# Designing a nanobody against a DUF7718 domain

The target is a bacterial DUF7718 domain-containing protein: MEYKSYVHMLTPTDRKRYQHLREGKKISGFVVQYETKIGDKWYPVVRYDTAHGVAHKDVLNHRGLREKVMLGEMDYKEALNLADVDIRENWTSYRAQFLRRMGKSTTPP

The starting nanobody, numbered sequentially along its chain: DVQLQASGGGSVQAGGSLRLSCVASQNILLILYLGWYRQVPGSQRERVALISQFYTEYAGSVEGRFTISRDNAKNSIYLQMNNLKPEDSAVYYCRADYGRIYWGQGTQVTVSS

This is the structural model for those sequences.
């Protein structure tokens, strides 16, 4: 069983965090999360993970409410690759959406 | 393989508190998810709380009353259970996701009205 955990900074205030387990060539589980820093706090914005036995994607608001995005049946290596590409290419769009929703909310977290 | 040893169960009156502990044989920094599940006779195990290096998650029925935490130095996770209700009575199991699912031995929690 091989474990990897690391952080990739996209900017000083935007980062991708991930952790995965590998058994040979097989991905046994993972978490990949894009985060943005607002003030002194890091907020999760998009998360892909295998917490419930299947890969799934969540888009989060500043209060931690999750909007699930259907991925369909997918092997974990494909899902991990998708998560990496999606965040690398689209994190600015996810950040913009996150900030727009944060600006529209008047309810405290 | 991961071995898990749960403890801290017992009997309390409604409104009381208990703290469960689970010690892992593997460095918990290498475990994707640790958590607590519970089971009453005749039912499937249900998730109570989950912890990773990224977030915690709770069943709706315990949110605000239960808190999962970890102590990396002691290779342990905990479940602080406050304002206990009779419906919280169950056998509680520690669970680890380390490529495969590993279960600890159960610890009984009994809440009397």
């Amino acid at each position: 069983m091989e474990y990897k955990s690391y952080v990739h900074m996209l900017t000083p205030t935007d980062r991708k965090r991930y952790q995965h387990l590998r058994e040979g060539k097989k991905i046994s589980g993972f978490v990949v999360q894009y985060e943005t820093k607002i003030g002194d706090k890091w907020y999760p914005v998009v998360r892909y993970d295998t917490a419930h036995g299947v890969a799934h994607k969540d888009v989060l608001n500043h209060r931690g409410l999750r909007e699930k995005v259907m991925l369909g049946e997918m092997d974990y290596k494909e899902a991990l690759n998708l998560a990496d590409v999606d965040i690398r290419e689209n994190w600015t769009s996810y950040r913009a959406q996150f900030l727009r929703r944060m600006g529209k909310s008047t309810t405290p977290p | 393989d991961v071995q898990l040893q749960a403890s801290g169960g017992g009997s309390v009156q409604a409104g009381g508190s208990l703290r469960l502990s689970c010690v892992a044989s593997q460095n918990i920094l290498l475990i994707l998810y640790l958590g607590w599940y519970r089971q009453v006779p005749g039912s499937q195990r249900e998730r109570v709380a989950l912890i990773s290096q990224f977030y915690t998650e709770y069943a709706g029925s315990v949110e605000g009353r239960f808190t999962i935490s970890r102590d990396n130095a002691k290779n342990s996770i905990y479940l602080q259970m406050n304002n206990l209700k009779p419906e919280d009575s169950a056998v509680y199991y520690c669970r680890a996701d380390y490529g495969r699912i590993y279960w600890g031995q159960g610890t009984q929690v009994t809440v009397s009205s």

All structures and binding outcomes here are computed, and none has been checked by experiment.

1. What does L32K+D97F do to the starting design? Prediction: the calculation strongly disfavors it. Binder Leu32, in CDR1, rests against target Gln19, Leu21, Gly29 and Phe30, while Asp97, in CDR3, only grazes target Leu21 and Thr50. The candidate has no reliable placement on the target. Burying a charged lysine could be costly, but this pair cannot tell us which mutation is responsible. The starting sequence remains the working design.

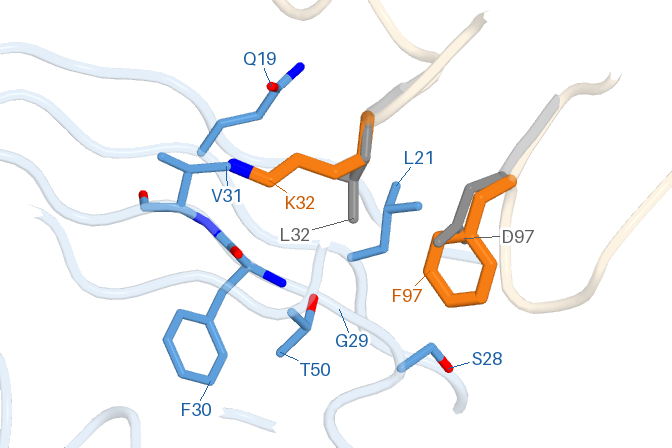
L32K+D97F laid onto the earlier pose near target Gln19, Leu21, Gly29 and Phe30, with old side chains gray, new ones orange and target residues blue. The close-ups each come from a single predicted structure, whose polar contacts are dashed; only those that persist from model to model count as bonds in the text.

2. How does L30E, in CDR1, fare? Prediction: computed binding goes up. The binder's leucine lies against target Tyr3, and so does the glutamate that replaces it. Glutamate can offer its methylene groups to a ring while leaving its charge in water, but the unchanged contact does not explain the gain. L30E enters the working design.

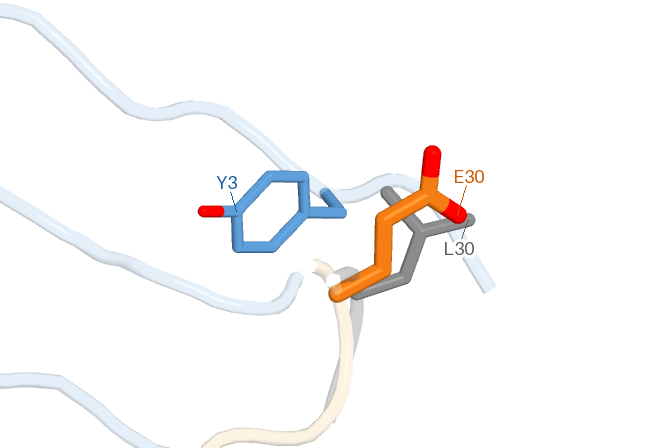
L30E beside target Tyr3.

3. What happens with F54L, in CDR2? Prediction: the ranking is essentially unchanged. Binder Phe54 covers target Arg17, Gln19, Val31 and Gln33, and leucine reaches all but Gln33. Binder Tyr33 also loses its hydrogen bond to target Asp49, and binder Tyr55 its packing against that residue. A smaller hydrophobic group seems adequate here, but with no gain, Phe54 stays.

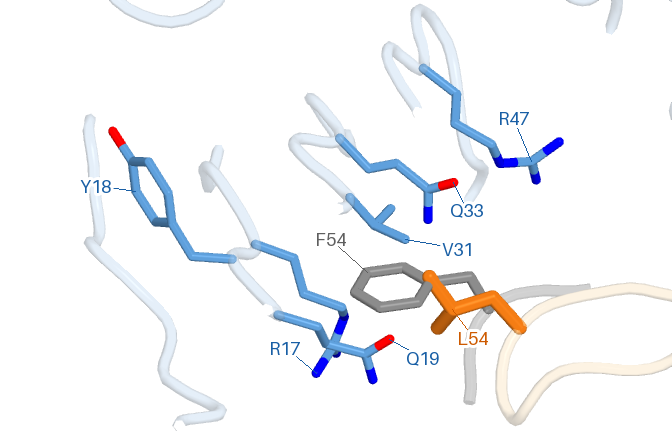
F54L with target Arg17, Gln19, Val31 and Gln33.

4. And Y55R, at the next CDR2 position? Prediction: this is expected to be a much weaker binder. Binder Tyr55 lies against target Arg47 and Asp49 and hydrogen-bonds to the aspartate. Arginine might seem a natural partner for Asp49, yet the candidate finds no dependable pose. It gives up the ring and brings positive charge near target Arg47, and either could be the problem. Tyr55 is kept.

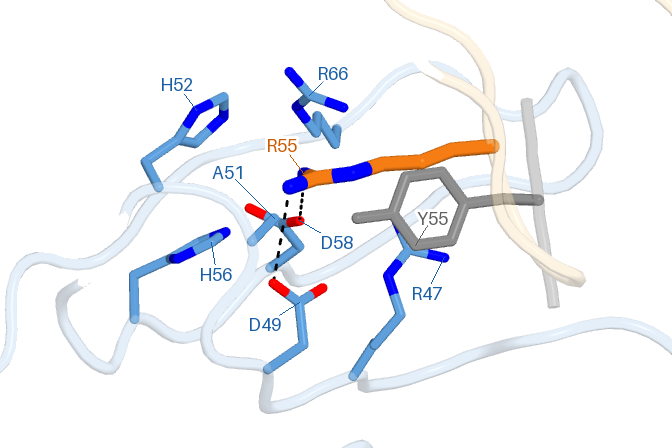
Y55R near target Arg47, Asp49 and Arg66.

5. Where does L32H leave the design? Prediction: it ranks far lower. Binder Leu32 fits against target Gln19, Leu21 and Gly29, and with histidine the docking becomes uncertain. A flat, polar ring is probably a poor substitute for a branched hydrocarbon on this patch. The mutation is dropped.

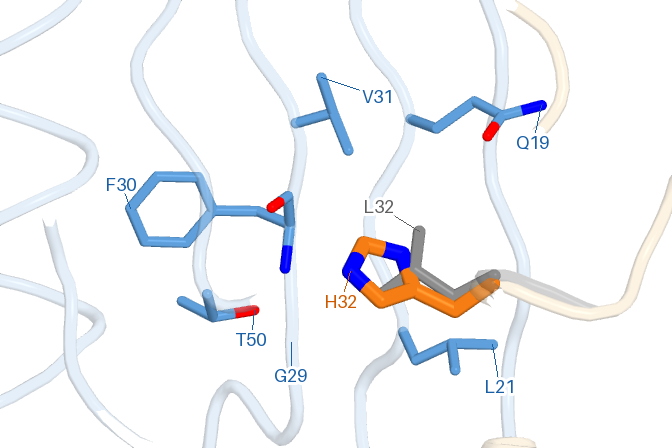
L32H laid onto the earlier pose, with target Gln19, Leu21, Gly29 and Phe30.

6. What comes of Y55R+G99P? Prediction: computed binding falls sharply. Binder Tyr55 is again taken from target Arg47 and Asp49, while Gly99, in CDR3, has only glancing contact with target Met1, Leu21 and Ser28. No convincing complex emerges. Y55R does this alone, so we learn only that proline does not rescue it. Neither mutation is kept.

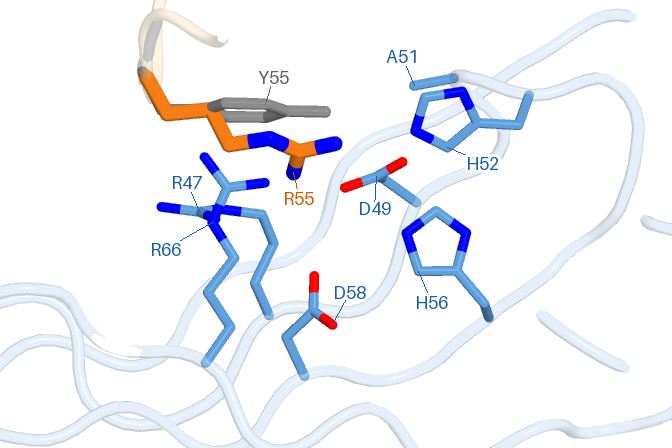
Y55R laid onto the earlier pose, near target Arg47, Asp49 and Arg66.

7. What if E30R reverses the charge at binder position 30? Prediction: computed binding holds about level. Arginine leans on target Tyr3 just as glutamate does. Elsewhere, binder Gln53 gains a backbone hydrogen bond with target Arg17, and binder Tyr55 loses its packing against target Asp49. Since either charge serves, the earlier gain is unlikely to depend on a negative charge specifically. Glu30 stays.

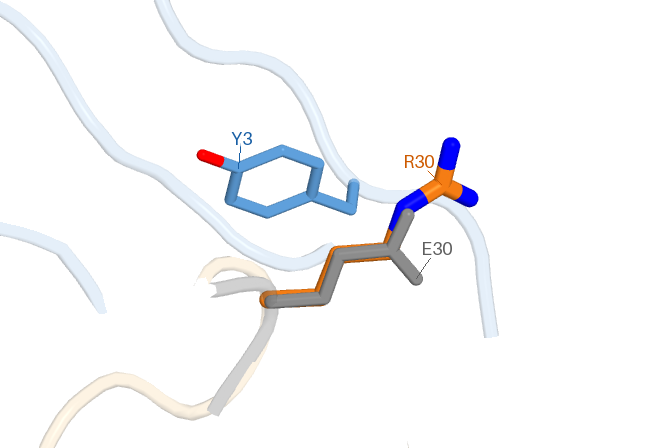
E30R beside target Tyr3.

8. How is E57N, in CDR2, judged? Prediction: it is heavily disfavored by the calculation. Binder Glu57 hydrogen-bonds to target His52 and forms a salt bridge with target Arg66. Asparagine is shorter and neutral, so it cannot supply that ion pair, and the candidate has no trustworthy pose. Reach, charge or both may matter, and Glu57 is retained.

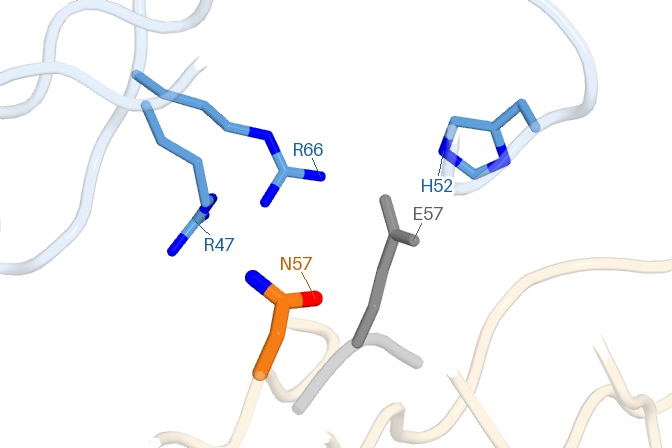
E57N with target Arg47, His52 and Arg66.

9. What is the effect of Y55L+R100K? Prediction: the pair is predicted to weaken binding. Leucine at binder position 55 still meets target Arg47 but loses both the packing and the hydrogen bond with Asp49. In CDR3, Arg100 only brushes target Glu23, and lysine makes no lasting contact. Binder Glu57 also loses its hydrogen bond to target His52. Removing the tyrosine is a plausible cause, though the mutations are not separated here, and both are discarded.

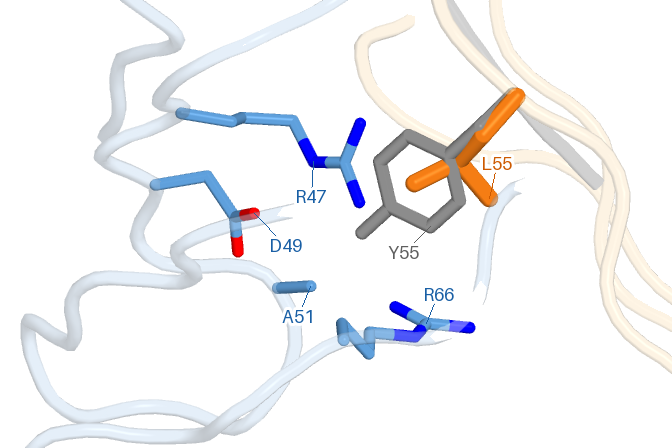
Y55L near target Arg47, Asp49 and Arg66.

10. What does D97F do by itself? Prediction: the calculation shows no real preference. Binder Asp97 scarcely reaches target Leu21, whereas phenylalanine settles against Leu21 and Ser28. Binder Tyr33 gains a hydrogen bond to target Thr50, and binder Phe54 a contact with target Tyr18, but binder Leu29 loses its backbone hydrogen bond to target Tyr3. These changes may cancel, and Asp97 stays. The result points to L32K as the likely cause of the first candidate's drop.

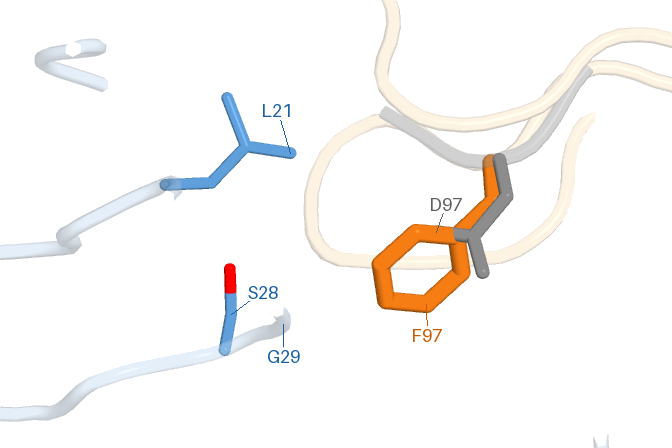
D97F with target Leu21, Ser28 and Gly29.

11. How does the design respond to L32Y? Prediction: computed binding drops steeply. Leucine's contacts with target Gln19, Leu21 and Gly29 give way to a complex that cannot be placed with confidence. Glycine has no side chain, so binder Leu32 probably sits close to the target's backbone, where a tyrosine may not fit. The working design is unchanged.

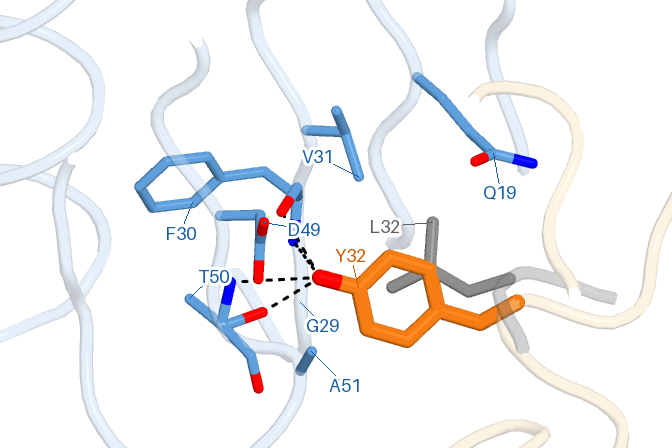
L32Y near target Gln19, Gly29, Phe30 and Val31.

12. What about E57H? Prediction: the candidate ranks much lower. Histidine can form hydrogen bonds, but it cannot replace binder Glu57 as a negative partner for target Arg66. The arrangement with Arg66 and His52 gives way to an uncertain pose. Together with the asparagine result, this suggests that polarity alone is not enough, and the glutamate remains.

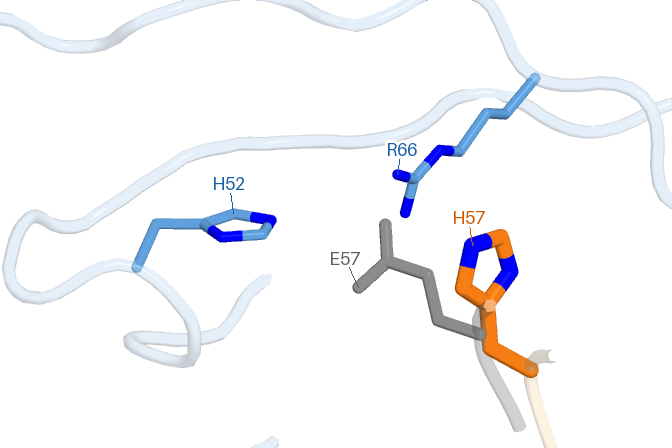
E57H with target His52 and Arg66.

13. How does Y55K compare with the working design? Prediction: a far weaker binder is expected. Like arginine, lysine removes the binder ring that lies against target Arg47 and Asp49, and no settled pose results. Target Asp49 appears better served by tyrosine's hydroxyl than by a flexible cation, perhaps because target Arg47 is so close. Tyr55 stays.

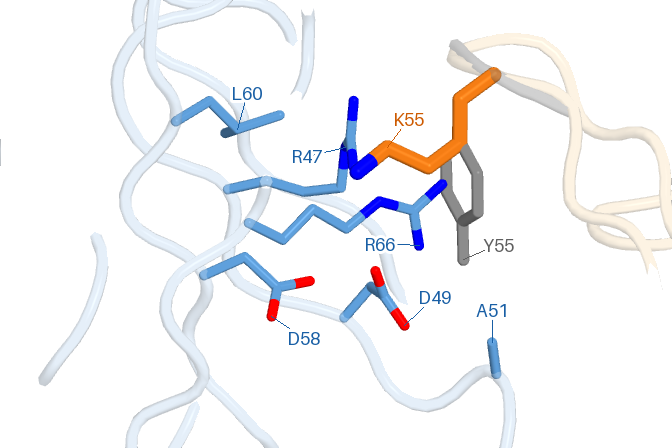
Y55K laid onto the earlier pose, near target Arg47, Asp49 and Arg66.

14. What follows from Q53N+Y98R? Prediction: the calculation favors the pair. In CDR2, Gln53 simply touches target Gln19, while the shorter asparagine hydrogen-bonds to it. In CDR3, Tyr98 contacts target Met1 and Leu21, and arginine keeps only Leu21. The new hydrogen bond is an appealing explanation, but neither mutation is tested alone, so neither can claim the gain. Both join the working design.

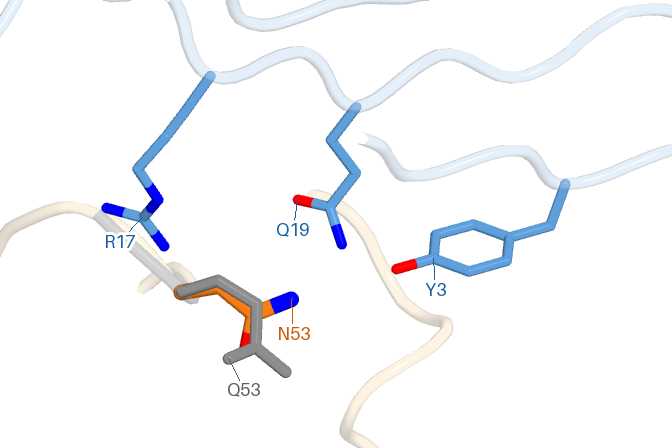
Q53N with target Tyr3, Arg17 and Gln19.

15. What does L32F bring? Prediction: it is predicted to weaken binding greatly. Phenylalanine keeps leucine's contacts with target Gln19, Leu21, Gly29 and Phe30 and adds His20. However, binder Tyr33 loses its hydrogen bond to the backbone of target Phe30, binder Asn53 its bond to Gln19, and binder Arg98 its contact with Leu21. The ring seems to make room at its neighbors' expense. Since even a nonpolar replacement fares poorly, shape probably matters here, and Leu32 is kept.

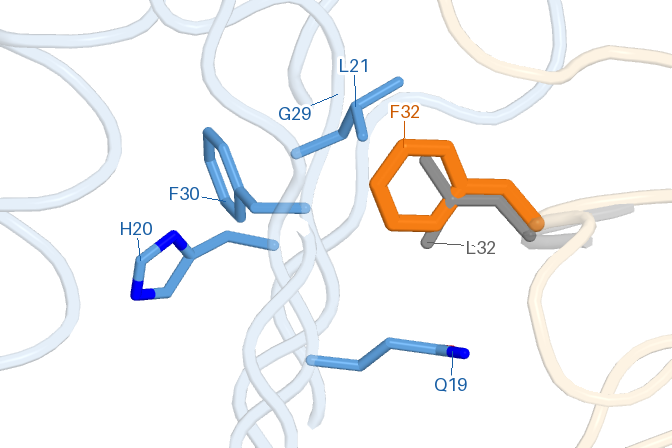
L32F among target Gln19, His20, Leu21, Gly29 and Phe30.

16. Where does F54N rank? Prediction: far below the working design. Binder Phe54 spreads over target Val31 and the side chains of Arg17, Gln19 and Gln33, and with asparagine there is no credible docked arrangement. Leucine is tolerated at this position, so the likely loss is hydrophobic surface rather than aromaticity. Phe54 remains.

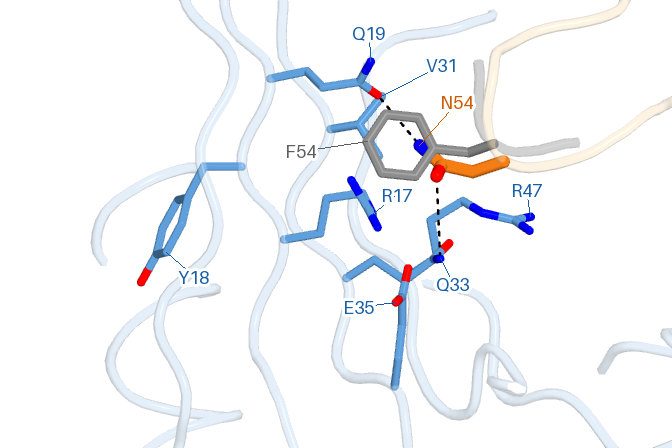
F54N with target Arg17, Gln19, Val31 and Gln33.

17. What happens when Y33F removes a hydroxyl from CDR1? Prediction: computed binding rises greatly. Binder Tyr33 hydrogen-bonds to target Asp49 and to the backbone of Phe30, Thr50 and Ala51. Phenylalanine gives up those bonds but keeps the ring against Val31, Asp49, Thr50 and Ala51, and binder Glu57 gains a salt bridge with target Lys68. A buried hydroxyl must repay the cost of leaving water, and this one may not. Its removal may also let the interface settle differently. Y33F is carried forward.

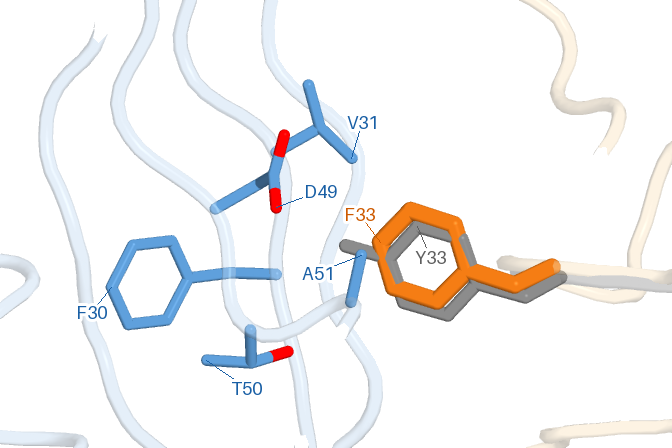
Y33F with target Phe30, Val31, Asp49, Thr50 and Ala51.

18. How does E30S+F33R fare? Prediction: it is strongly disfavored by the calculation. Serine at binder position 30 still touches target Tyr3. Arginine at 33 forms a salt bridge with target Asp49 and keeps Ala51, but abandons Val31 and Thr50. Binder Phe54 picks up target Tyr18, while binder Tyr55 loses its contact with target Arg66, Thr56 its backbone hydrogen bond with Arg66, and Glu57 its bond to target His52. The ion pair probably cannot repay the lost ring and the disturbance to CDR2, although serine may share the blame. Neither mutation is kept.

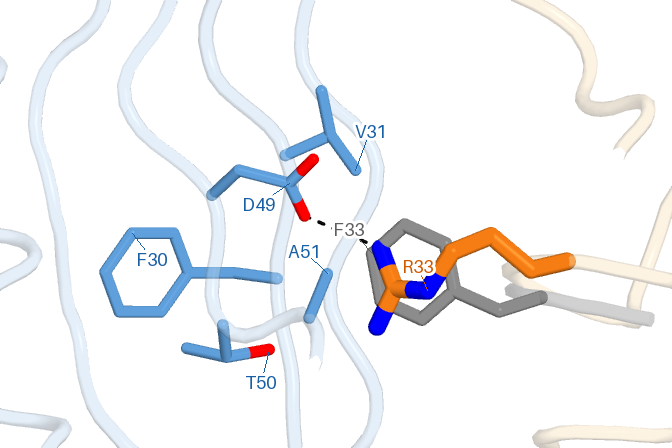
F33R with target Val31, Asp49, Thr50 and Ala51.

The best design is candidate 17, which carries L30E+Y33F+Q53N+Y98R. Its interface is modelled with confidence, and it is expected to be a much stronger binder than the starting nanobody.

Its sequence is: DVQLQASGGGSVQAGGSLRLSCVASQNILEILFLGWYRQVPGSQRERVALISNFYTEYAGSVEGRFTISRDNAKNSIYLQMNNLKPEDSAVYYCRADRGRIYWGQGTQVTVSS

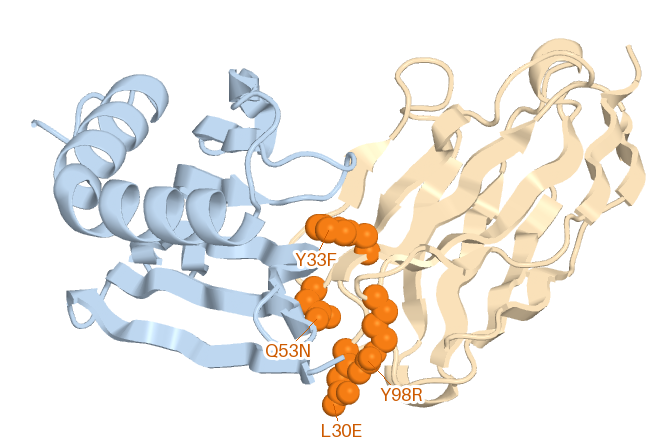
The whole final complex, with the target pale blue, the binder pale orange and the side chains that differ from the start as orange spheres.

What, then, does this target want from a binder? The predictions favor a hydrophobic center on its strands and the adjoining loop. That means leucine at binder position 32, against target Gln19, Leu21, Gly29 and Phe30, and phenylalanine at 33, against target Val31 and Asp49 through Ala51. Binder position 54 calls for a sizable nonpolar group over target Val31, with phenylalanine and leucine about equal.

Beside this center, they favor tyrosine at binder position 55, with its ring against target Arg47 and a hydrogen bond to Asp49, and glutamate at 57 for target His52, Arg66 and Lys68. Asn53 and Arg98 are favored as a pair. Binder position 30 accepts a long side chain of either charge against target Tyr3, and a ring at 97 brings no net gain.

The predictions argue against rings or lysine at binder position 32, asparagine at 54, a positive charge at 55, and losing the carboxylate at 57. At 33, they prefer a plain ring to tyrosine and, less certainly, to arginine. Throughout, an extra contact or hydrogen bond is no guarantee of stronger computed binding, so judge each one together with what happens to its neighbors.